# Nanobody substitutions against a molybdopterin synthase sulfur carrier subunit

Target, the molybdopterin synthase sulfur carrier subunit from leotiomyceta: MTPKPPAGHFNILYFASAGSYTSKNVEAFPAPLPLRKLFAMLEERYNGIRKSVLDHSLVTINLNYVDVPADNAEAGPDEVMIQEGDEVAIIPPVSSG

Starting binder, a nanobody (VHH): EVQLVESGGGLVQPGGSLRLSCAASGFTFEYYFLYWVRQAPGKGLEWVSEIQSFDGTTKYPQSVRGRFTISRDNAKNTLYLQMNSLRPEDTAVYYCAKEEPYGYSDGGYTLDLVRGQGTLVTVSS

This is the structural model for those sequences.
Amino acid sequence: MTPKPPAGHFNILYFASAGSYTSKNVEAFPAPLPLRKLFAMLEERYNGIRKSVLDHSLVTINLNYVDVPADNAEAGPDEVMIQEGDEVAIIPPVSSG
Amino acid sequence: EVQLVESGGGLVQPGGSLRLSCAASGFTFEYYFLYWVRQAPGKGLEWVSEIQSFDGTTKYPQSVRGRFTISRDNAKNTLYLQMNSLRPEDTAVYYCAKEEPYGYSDGGYTLDLVRGQGTLVTVSS
């Protein structure tokens, strides 16, 4: 059961190797956040997570898959914003081995 | 490492004004909610102002609403507090603060704040 994030915040859920890399299942971050900034924010907090995890991961917002824009994409008036109360999941592929 | 350095405190008469500044480094300033908190002599910490990320929403407790204004300059990584109509009860050490992302464990979220060394504001005749 995923907990409700604090007021003004959104949750990130870390699955599989994302959970291993961060040593967390859930964190809450300040909202709103432009989706295009998500990976850069996580890289700042978890050095190396972009190449090790994020570049190969599917991302959902509230169970809907989203395409994360490139870091250098320009902000547009219709850019996706992660909002207060949203649940973002980082879903890396499962290693075969 | 995260650093927050407050400045601009001093002695001011009742009814006067001061502008506090907070220089920030070691993190991407625009991602985080930022706060001013204060500690009057012999008292606990009191929240004084909040400015939210990206949409810039500001919030104030009733004790300072209409007199204090928080603002941020993301290009300069600087947070400000404009304090007007100062009163003796505003005397305190003022701290700039940044929250850490909330960790979840044992059925709850854990809030942690990073704050600077503070700057003393004294409001006295």
């Amino acid at each position: 059961m995923t907990p409700k994030p604090p007021a003004g915040h959104f949750n990130i859920l870390y699955f599989a190797s994302a959970g291993s890399y961060t040593s967390k299942n859930v964190e809450a971050f300040p909202a709103p956040l432009p989706l295009r900034k998500l990976f850069a924010m996580l890289e700042e907090r978890y050095n190396g997570i972009r190449k090790s995890v994020l570049d190969h991961s599917l991302v959902t917002i509230n169970l809907n898959y989203v395409d994360v824009p490139a870091d250098n994409a320009e902000a547009g008036p219709d850019e996706v914003m992660i909002q207060e109360g949203d649940e973002v999941a980082i879903i890396p592929p499962v290693s075969s081995g | 490492e995260v650093q927050l350095v407050e400045s601009g405190g001093g002695l001011v008469q009742p009814g006067g004004s001061l502008r506090l500044s907070c220089a920030a480094s070691g993190f991407t300033f625009e991602y985080y909610f930022l706060y001013w908190v204060r500690q009057a002599p012999g008292k606990g910490l009191e929240w004084v102002s909040e400015i939210q990320s990206f949409d810039g929403t500001t919030k104030y407790p009733q004790s300072v609403r209409g007199r204090f204004t928080i603002s941020r300059d993301n290009a300069k990584n600087t947070l400000y507090l404009q304090m007007n109509s100062l009163r003796p009860e505003d005397t305190a050490v003022y701290y700039c603060a940044k929250e850490e992302p909330y960790g979840y464990s044992d059925g709850g979220y854990t809030l942690d704040l990073v704050r600077g060394q503070g700057t003393l504001v004294t409001v006295s005749s």

The site on the target comprised a proline-rich N-terminal loop (P3 to G8), strand residues H9, N11 and V26 to P30, loop residues A31 to P34 and M81, and a helix face running from K37 to R45. The binder's CDR1 reached from that helix to the strands, CDR2 met the loop around target P32, and CDR3 lay mainly over the strands and the N-terminal loop. Numbering is sequential along each chain and follows no antibody scheme.

The structures and all effects on binding were computed with a predictive model, and none was measured. Each variant was made from, and compared with, the parent sequence, meaning the best design up to that point.

Variant 1. Y32E replaced a CDR1 tyrosine that rested on target P30. The substitution was predicted to impair binding severely. The model could not place the binder with confidence, which suggested that a charged, flexible side chain was a poor substitute for a ring against this proline.

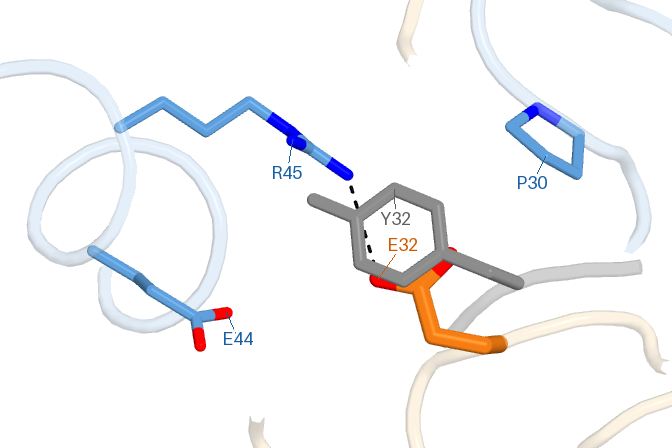
Y32E with target P30, E44 and R45, showing the old side chain in gray, the new one in orange and target residues in blue. Throughout, dashed lines are the polar contacts of just the one model drawn; some don't hold up in repeat predictions, and the text doesn't count them.

Variant 2. Y32H exchanged the same tyrosine on target P30 for a smaller aromatic residue. Predicted binding was much weaker. No reliable pose emerged, so a ring alone was apparently insufficient, and the larger, less polar ring of tyrosine may have mattered.

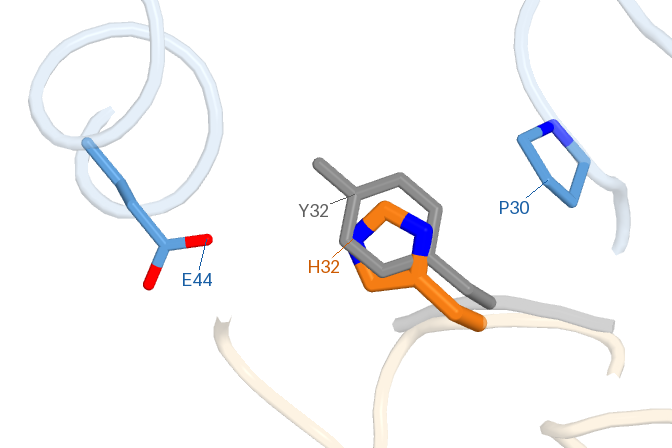
Y32H, superimposed on the earlier design's pose, with target P30 and E44.

Variant 3. In CDR3, E99F put phenylalanine in place of a glutamate that hydrogen-bonded to target H9. By the model, this variant was far less likely to bind. Its position on the target was uncertain, but phenylalanine cannot make that hydrogen bond and may also have been too bulky.

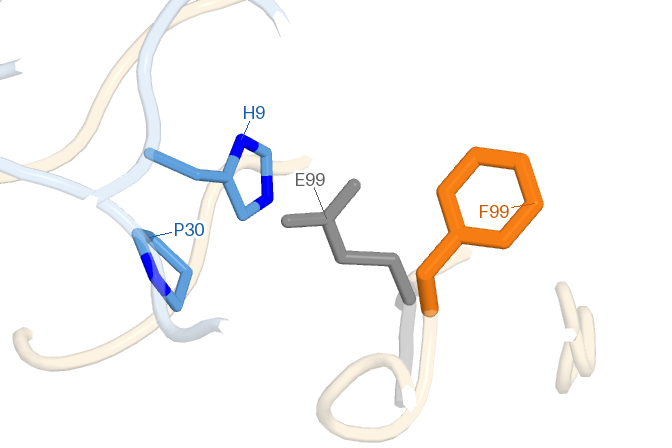
E99F beside target H9 and P30.

Variant 4. Y31I altered a CDR1 residue that lay against target L33, K37 and M41. Predicted binding was essentially unchanged, and the parent sequence kept its tyrosine. Isoleucine gave up target K37 but still met L33 and M41, so covering these hydrophobic residues seemed to be enough.

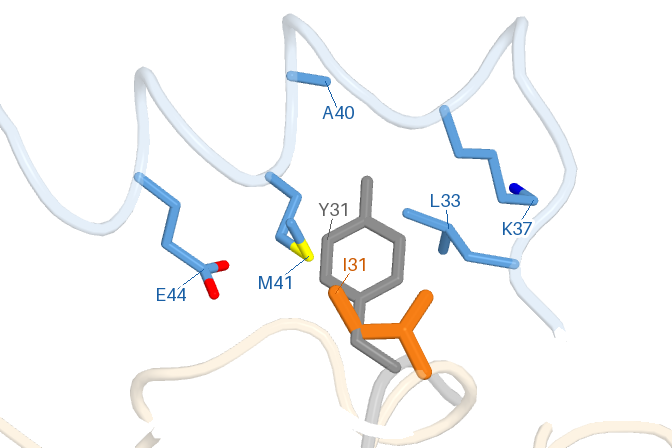
Y31I with target L33, K37, A40, M41 and E44.

Variant 5. F33L changed the CDR1 phenylalanine that sat against target G8, H9, P30 and A31. The model predicted far weaker binding. It found no dependable arrangement of the complex; leucine, though hydrophobic, probably could not fill the space as a flat ring did.

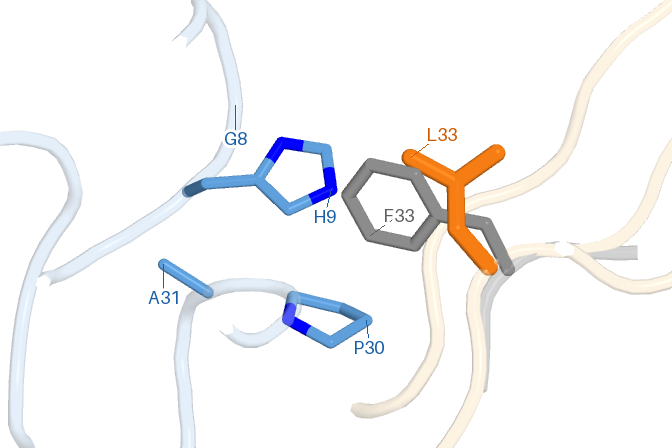
F33L with target G8, H9, P30 and A31.

Variant 6. Y109L replaced a CDR3 tyrosine that covered target P3 to P6 and A28 and hydrogen-bonded to N11. This was predicted to impair binding. Leucine reached only target P6, and binder E30 lost its salt bridge to target K37. Binder P101 gained contact with target E27, and binder Y104 a hydrogen bond to target N11, but these apparently did not make up for uncovering much of the N-terminal loop.

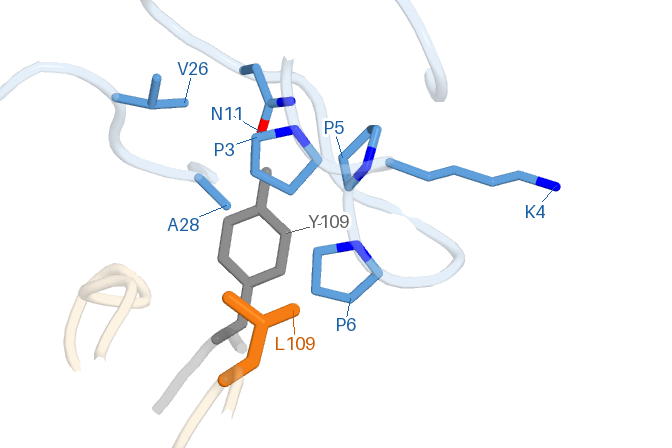
Y109L with target P3 to P6, N11, V26 and A28.

Variant 7. F54Y added a hydroxyl to the CDR2 ring that contacted target P32, L33 and P34. Predicted binding was stronger, and the variant became the parent sequence. Tyrosine stayed on both prolines, no longer touched target L33 and made no new hydrogen bond, so the contacts did not explain the gain.

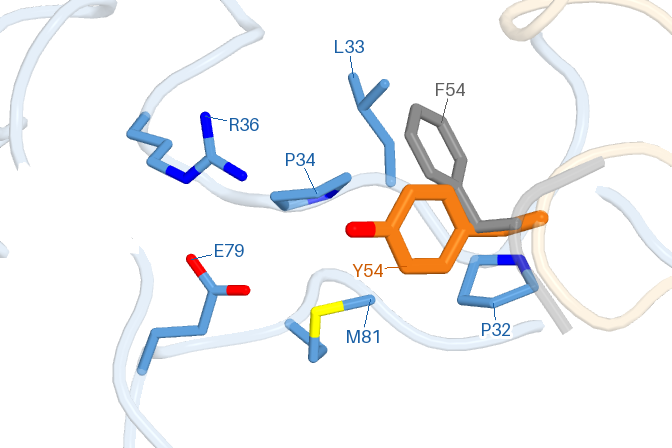
F54Y with target P32, L33, P34, R36, E79 and M81.

Variant 8. Y104V shortened a CDR3 side chain that leaned on target P3. The variant was less likely to bind, by the model. Valine contacted target V26 instead, and was probably too short to supply the ring-to-proline packing of tyrosine.

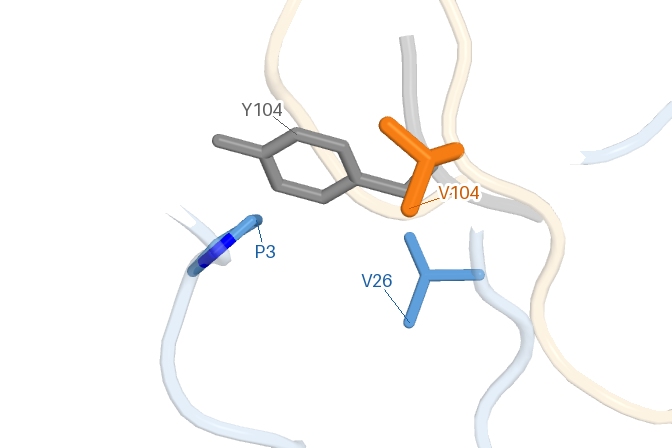
Y104V near target P3 and V26.

Variant 9. D55Y replaced a CDR2 aspartate that only grazed target P32. The substitution was predicted to improve binding and was carried forward alongside F54Y. Tyrosine made fuller contact with the proline, whose nonpolar ring probably suited an aromatic face better than a carboxylate.

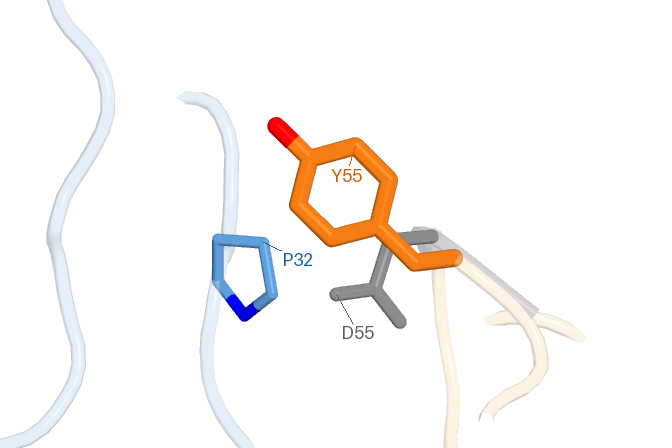
D55Y beside target P32.

Variant 10. Y102P changed a CDR3 tyrosine that touched target P6, H9 and A28 and shared a backbone hydrogen bond with A28. The model saw little difference in binding, and the substitution was not adopted. Proline lost target P6 but kept the other interactions. Binder Y104 gained a backbone hydrogen bond with target V26, binder P101 met target E27, and binder Y109 moved a hydrogen bond from the backbone of target P3 to that of K4. These adjustments may have offset the smaller side chain.

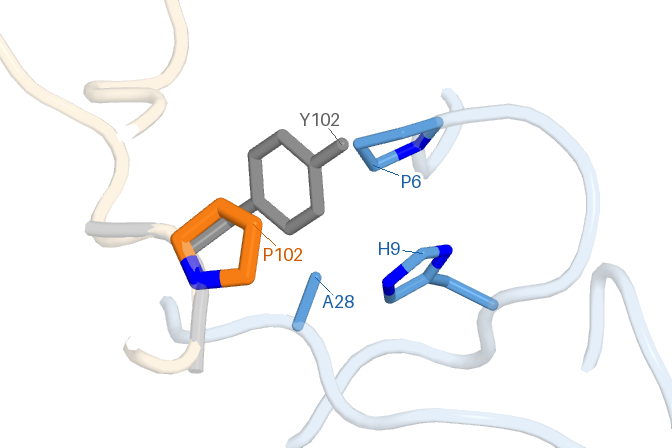
Y102P with target P6, H9 and A28.

Variant 11. E99D shortened the acidic side chain that hydrogen-bonded to target H9 by one methylene. Predicted binding fell sharply. Aspartate kept the bond, but binder Y102 lost its packing against target A28, and binder Y109 its hydrogen bond to the backbone of target P3. Binder Y31, S53 and P101 gained contacts with target E44, A31 and E27, respectively. Reaching the histidine with a shorter side chain may have pulled CDR3 out of position.

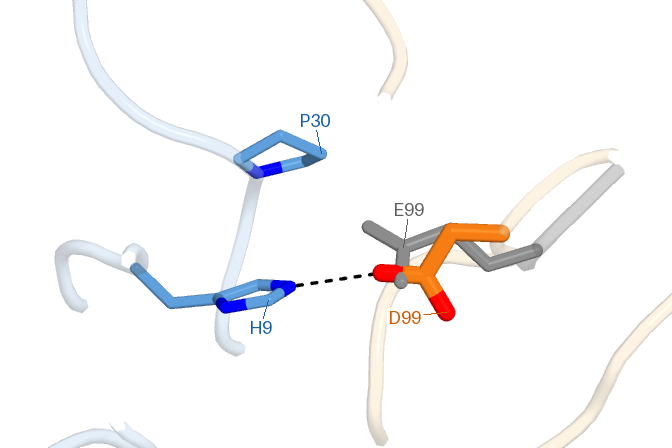
E99D beside target H9 and P30.

Variant 12. T28N altered a CDR1 threonine that hydrogen-bonded to target E44 through both backbone and side chain. Binding was predicted to be weaker. Asparagine kept both bonds and also pressed against the glutamate, which gained a hydrogen bond from binder Y32. The contacts did not account for the loss, although the compact, branched threonine may simply have fitted better.

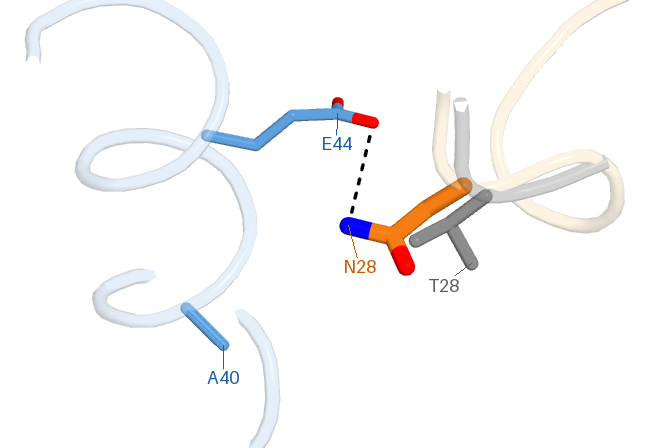
T28N with target A40 and E44.

Variant 13. T28R put a long, positively charged residue in place of the threonine bonded to target E44. By the model, binding became much less likely. Arginine lay against the glutamate and kept the backbone bond, but formed neither a side-chain hydrogen bond nor a salt bridge. Binder Y32 again bonded to target E44, while binder Y109 lost its bond to the backbone of target P3. The opposite charge was probably too poorly placed to help.

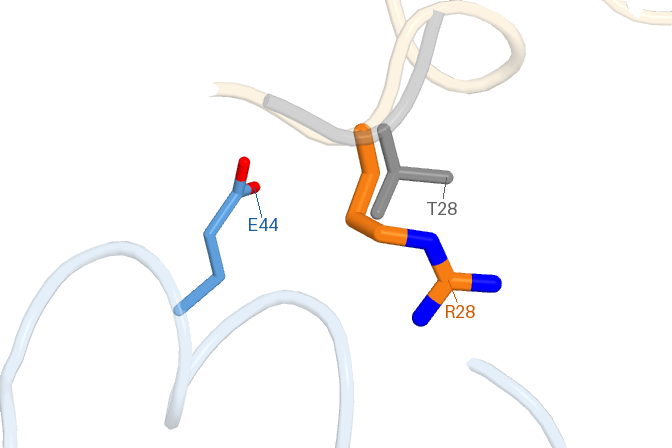
T28R beside target E44.

Variant 14. Y104D introduced an acid where tyrosine met target P3. The substitution was predicted to impair binding. Aspartate left the proline and only brushed target V26, which, as with valine, pointed to a need for a side chain large enough to reach target P3.

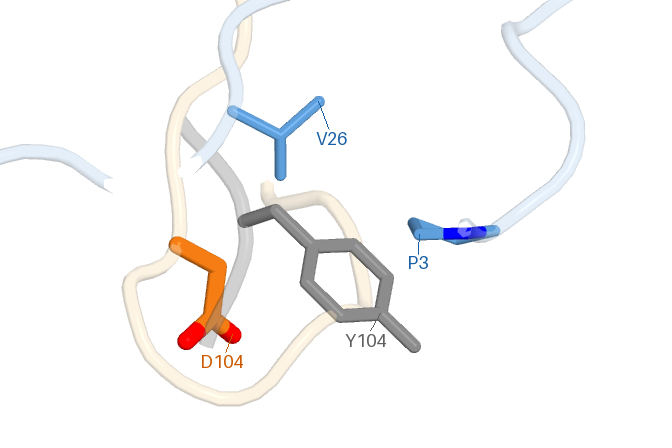
Y104D near target P3 and V26.

Variant 15. Y54L replaced the CDR2 tyrosine, which by then contacted target P32, P34 and M81. Predicted binding stayed about level, and tyrosine was retained. Leucine lost target M81 but held both prolines, while binder Y31 met target E44 and binder S53 hydrogen-bonded to the backbone of target A31. Neither the ring nor its hydroxyl seemed essential here.

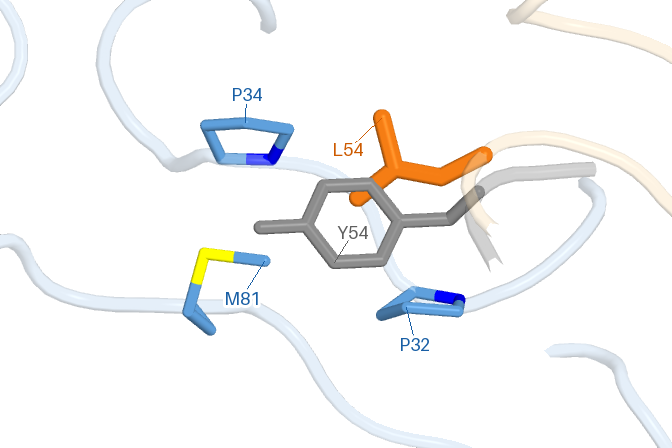
Y54L with target P32, P34 and M81.

Variant 16. Y109W enlarged the CDR3 ring that covered target P3 to P6 and A28 and hydrogen-bonded to N11 and the P3 backbone. The variant was more likely to bind, by the model, and became the parent sequence. Tryptophan kept the packing, extended it to target N11, V26 and E27, and traded the earlier hydrogen bonds for one to the backbone of target K4. The broader indole probably bridged the N-terminal loop and the strands more completely.

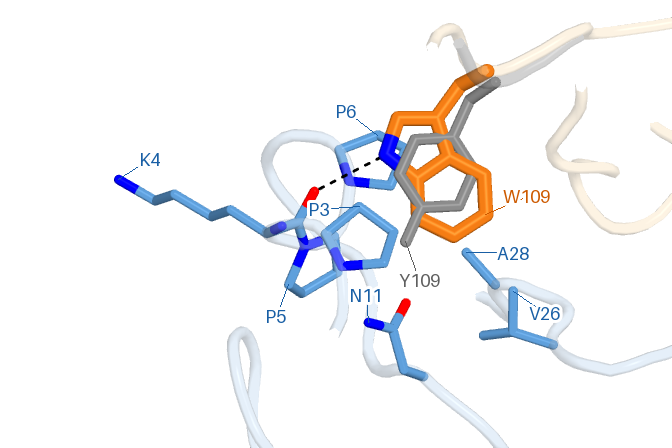
Y109W with target P3 to P6, N11, V26 and A28.

Variant 17. T28K exchanged the threonine hydrogen-bonded to target E44 for lysine. Predicted binding was weaker than for the parent sequence. Lysine kept the backbone bond and lay along the glutamate without a salt bridge or side-chain hydrogen bond, and binder Y32 once more bonded to that glutamate. Together with asparagine and arginine, this suggested that longer side chains fitted poorly here.

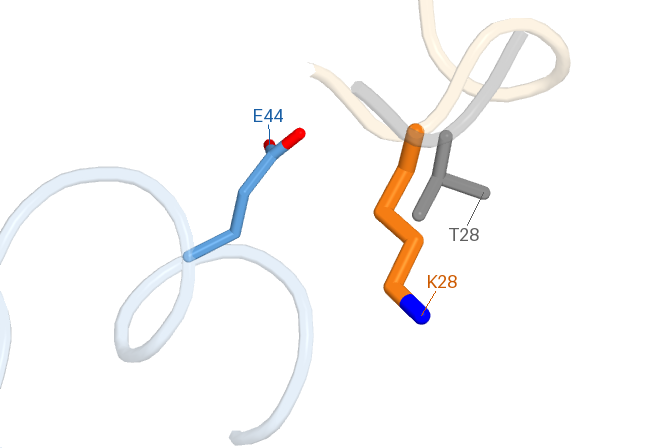
T28K beside target E44.

Variant 18. F33I put a branched aliphatic residue in place of the ring then touching target G8, H9 and P30. The model rated the variant less likely to bind. Isoleucine retained only target P30. Given the leucine result as well, the ring seemed necessary for spanning the gap to target G8 and H9.

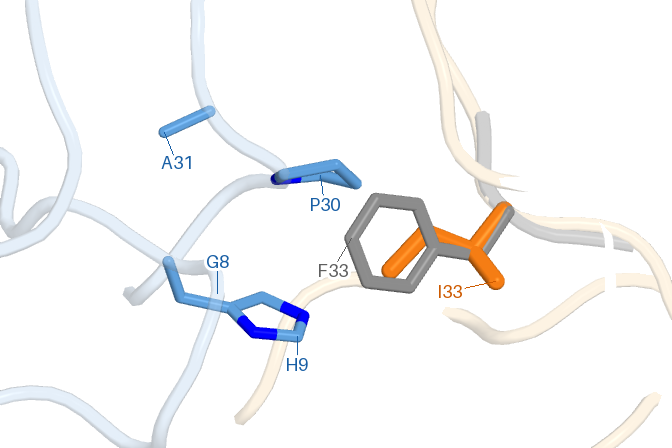
F33I with target G8, H9, P30 and A31.

Variant 19. Y102S replaced the tyrosine that lay on target P6, H9 and A28 and paired with the A28 backbone. This was predicted to impair binding. Serine kept only the backbone hydrogen bond, and binder Y104 and W109 both lost target V26, although binder Y31 and S53 gained contacts with target E44 and A31, respectively. Since proline had been tolerated, packing against target H9 and A28 probably mattered more than aromaticity.

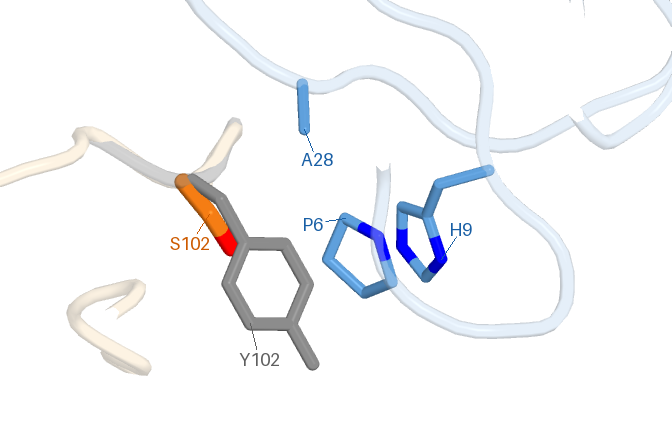
Y102S with target P6, H9 and A28.

The best design overall carried F54Y, D55Y and Y109W. Its predicted binding was far stronger than that of the starting nanobody, and its interface was modelled with confidence.

Final sequence: EVQLVESGGGLVQPGGSLRLSCAASGFTFEYYFLYWVRQAPGKGLEWVSEIQSYYGTTKYPQSVRGRFTISRDNAKNTLYLQMNSLRPEDTAVYYCAKEEPYGYSDGGWTLDLVRGQGTLVTVSS

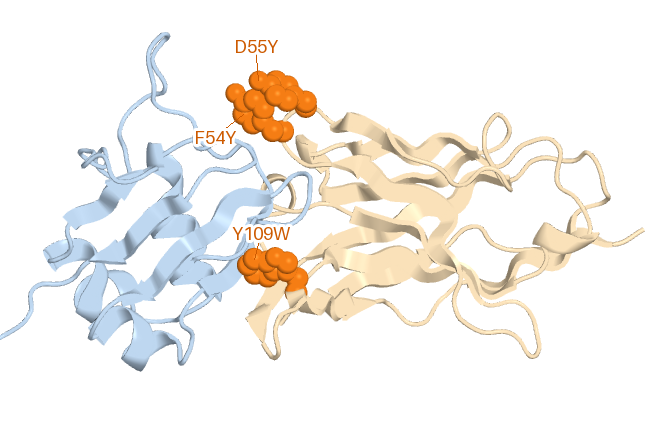
The final complex, with the target in pale blue, the binder in pale orange and the side chains changed by F54Y, D55Y and Y109W as orange spheres.

For this target, the predictions favored a binder that laid broad side chains, usually aromatic, over the exposed prolines. In CDR3, tryptophan was preferred at position 109, spanning the target's N-terminal loop and strands, with tyrosine at 104 reaching target P3. In CDR1, Y32 and F33 around target P30 tolerated none of the replacements tried. In CDR2, tyrosine was favored over aspartate at 55, against target P32, and over phenylalanine at 54, where leucine did about as well as tyrosine. Binder positions 31 and 102 also accepted smaller nonpolar residues that preserved their main packing.

Among the polar contacts, the predictions favored an exact fit: a full-length glutamate at binder position 99 for target H9, and a compact threonine at 28 for target E44. The salt bridge from binder E100 to target R45 and the packing of binder P101 against target F29 and R45 persisted, but were not tested. The changes to avoid, by the model, were shrinking or removing the rings at binder positions 32, 33, 104 and 109, placing a small polar residue at 102, shortening the acid at 99 or making it aromatic, and lengthening the side chain at 28, even with a charge complementary to the target's.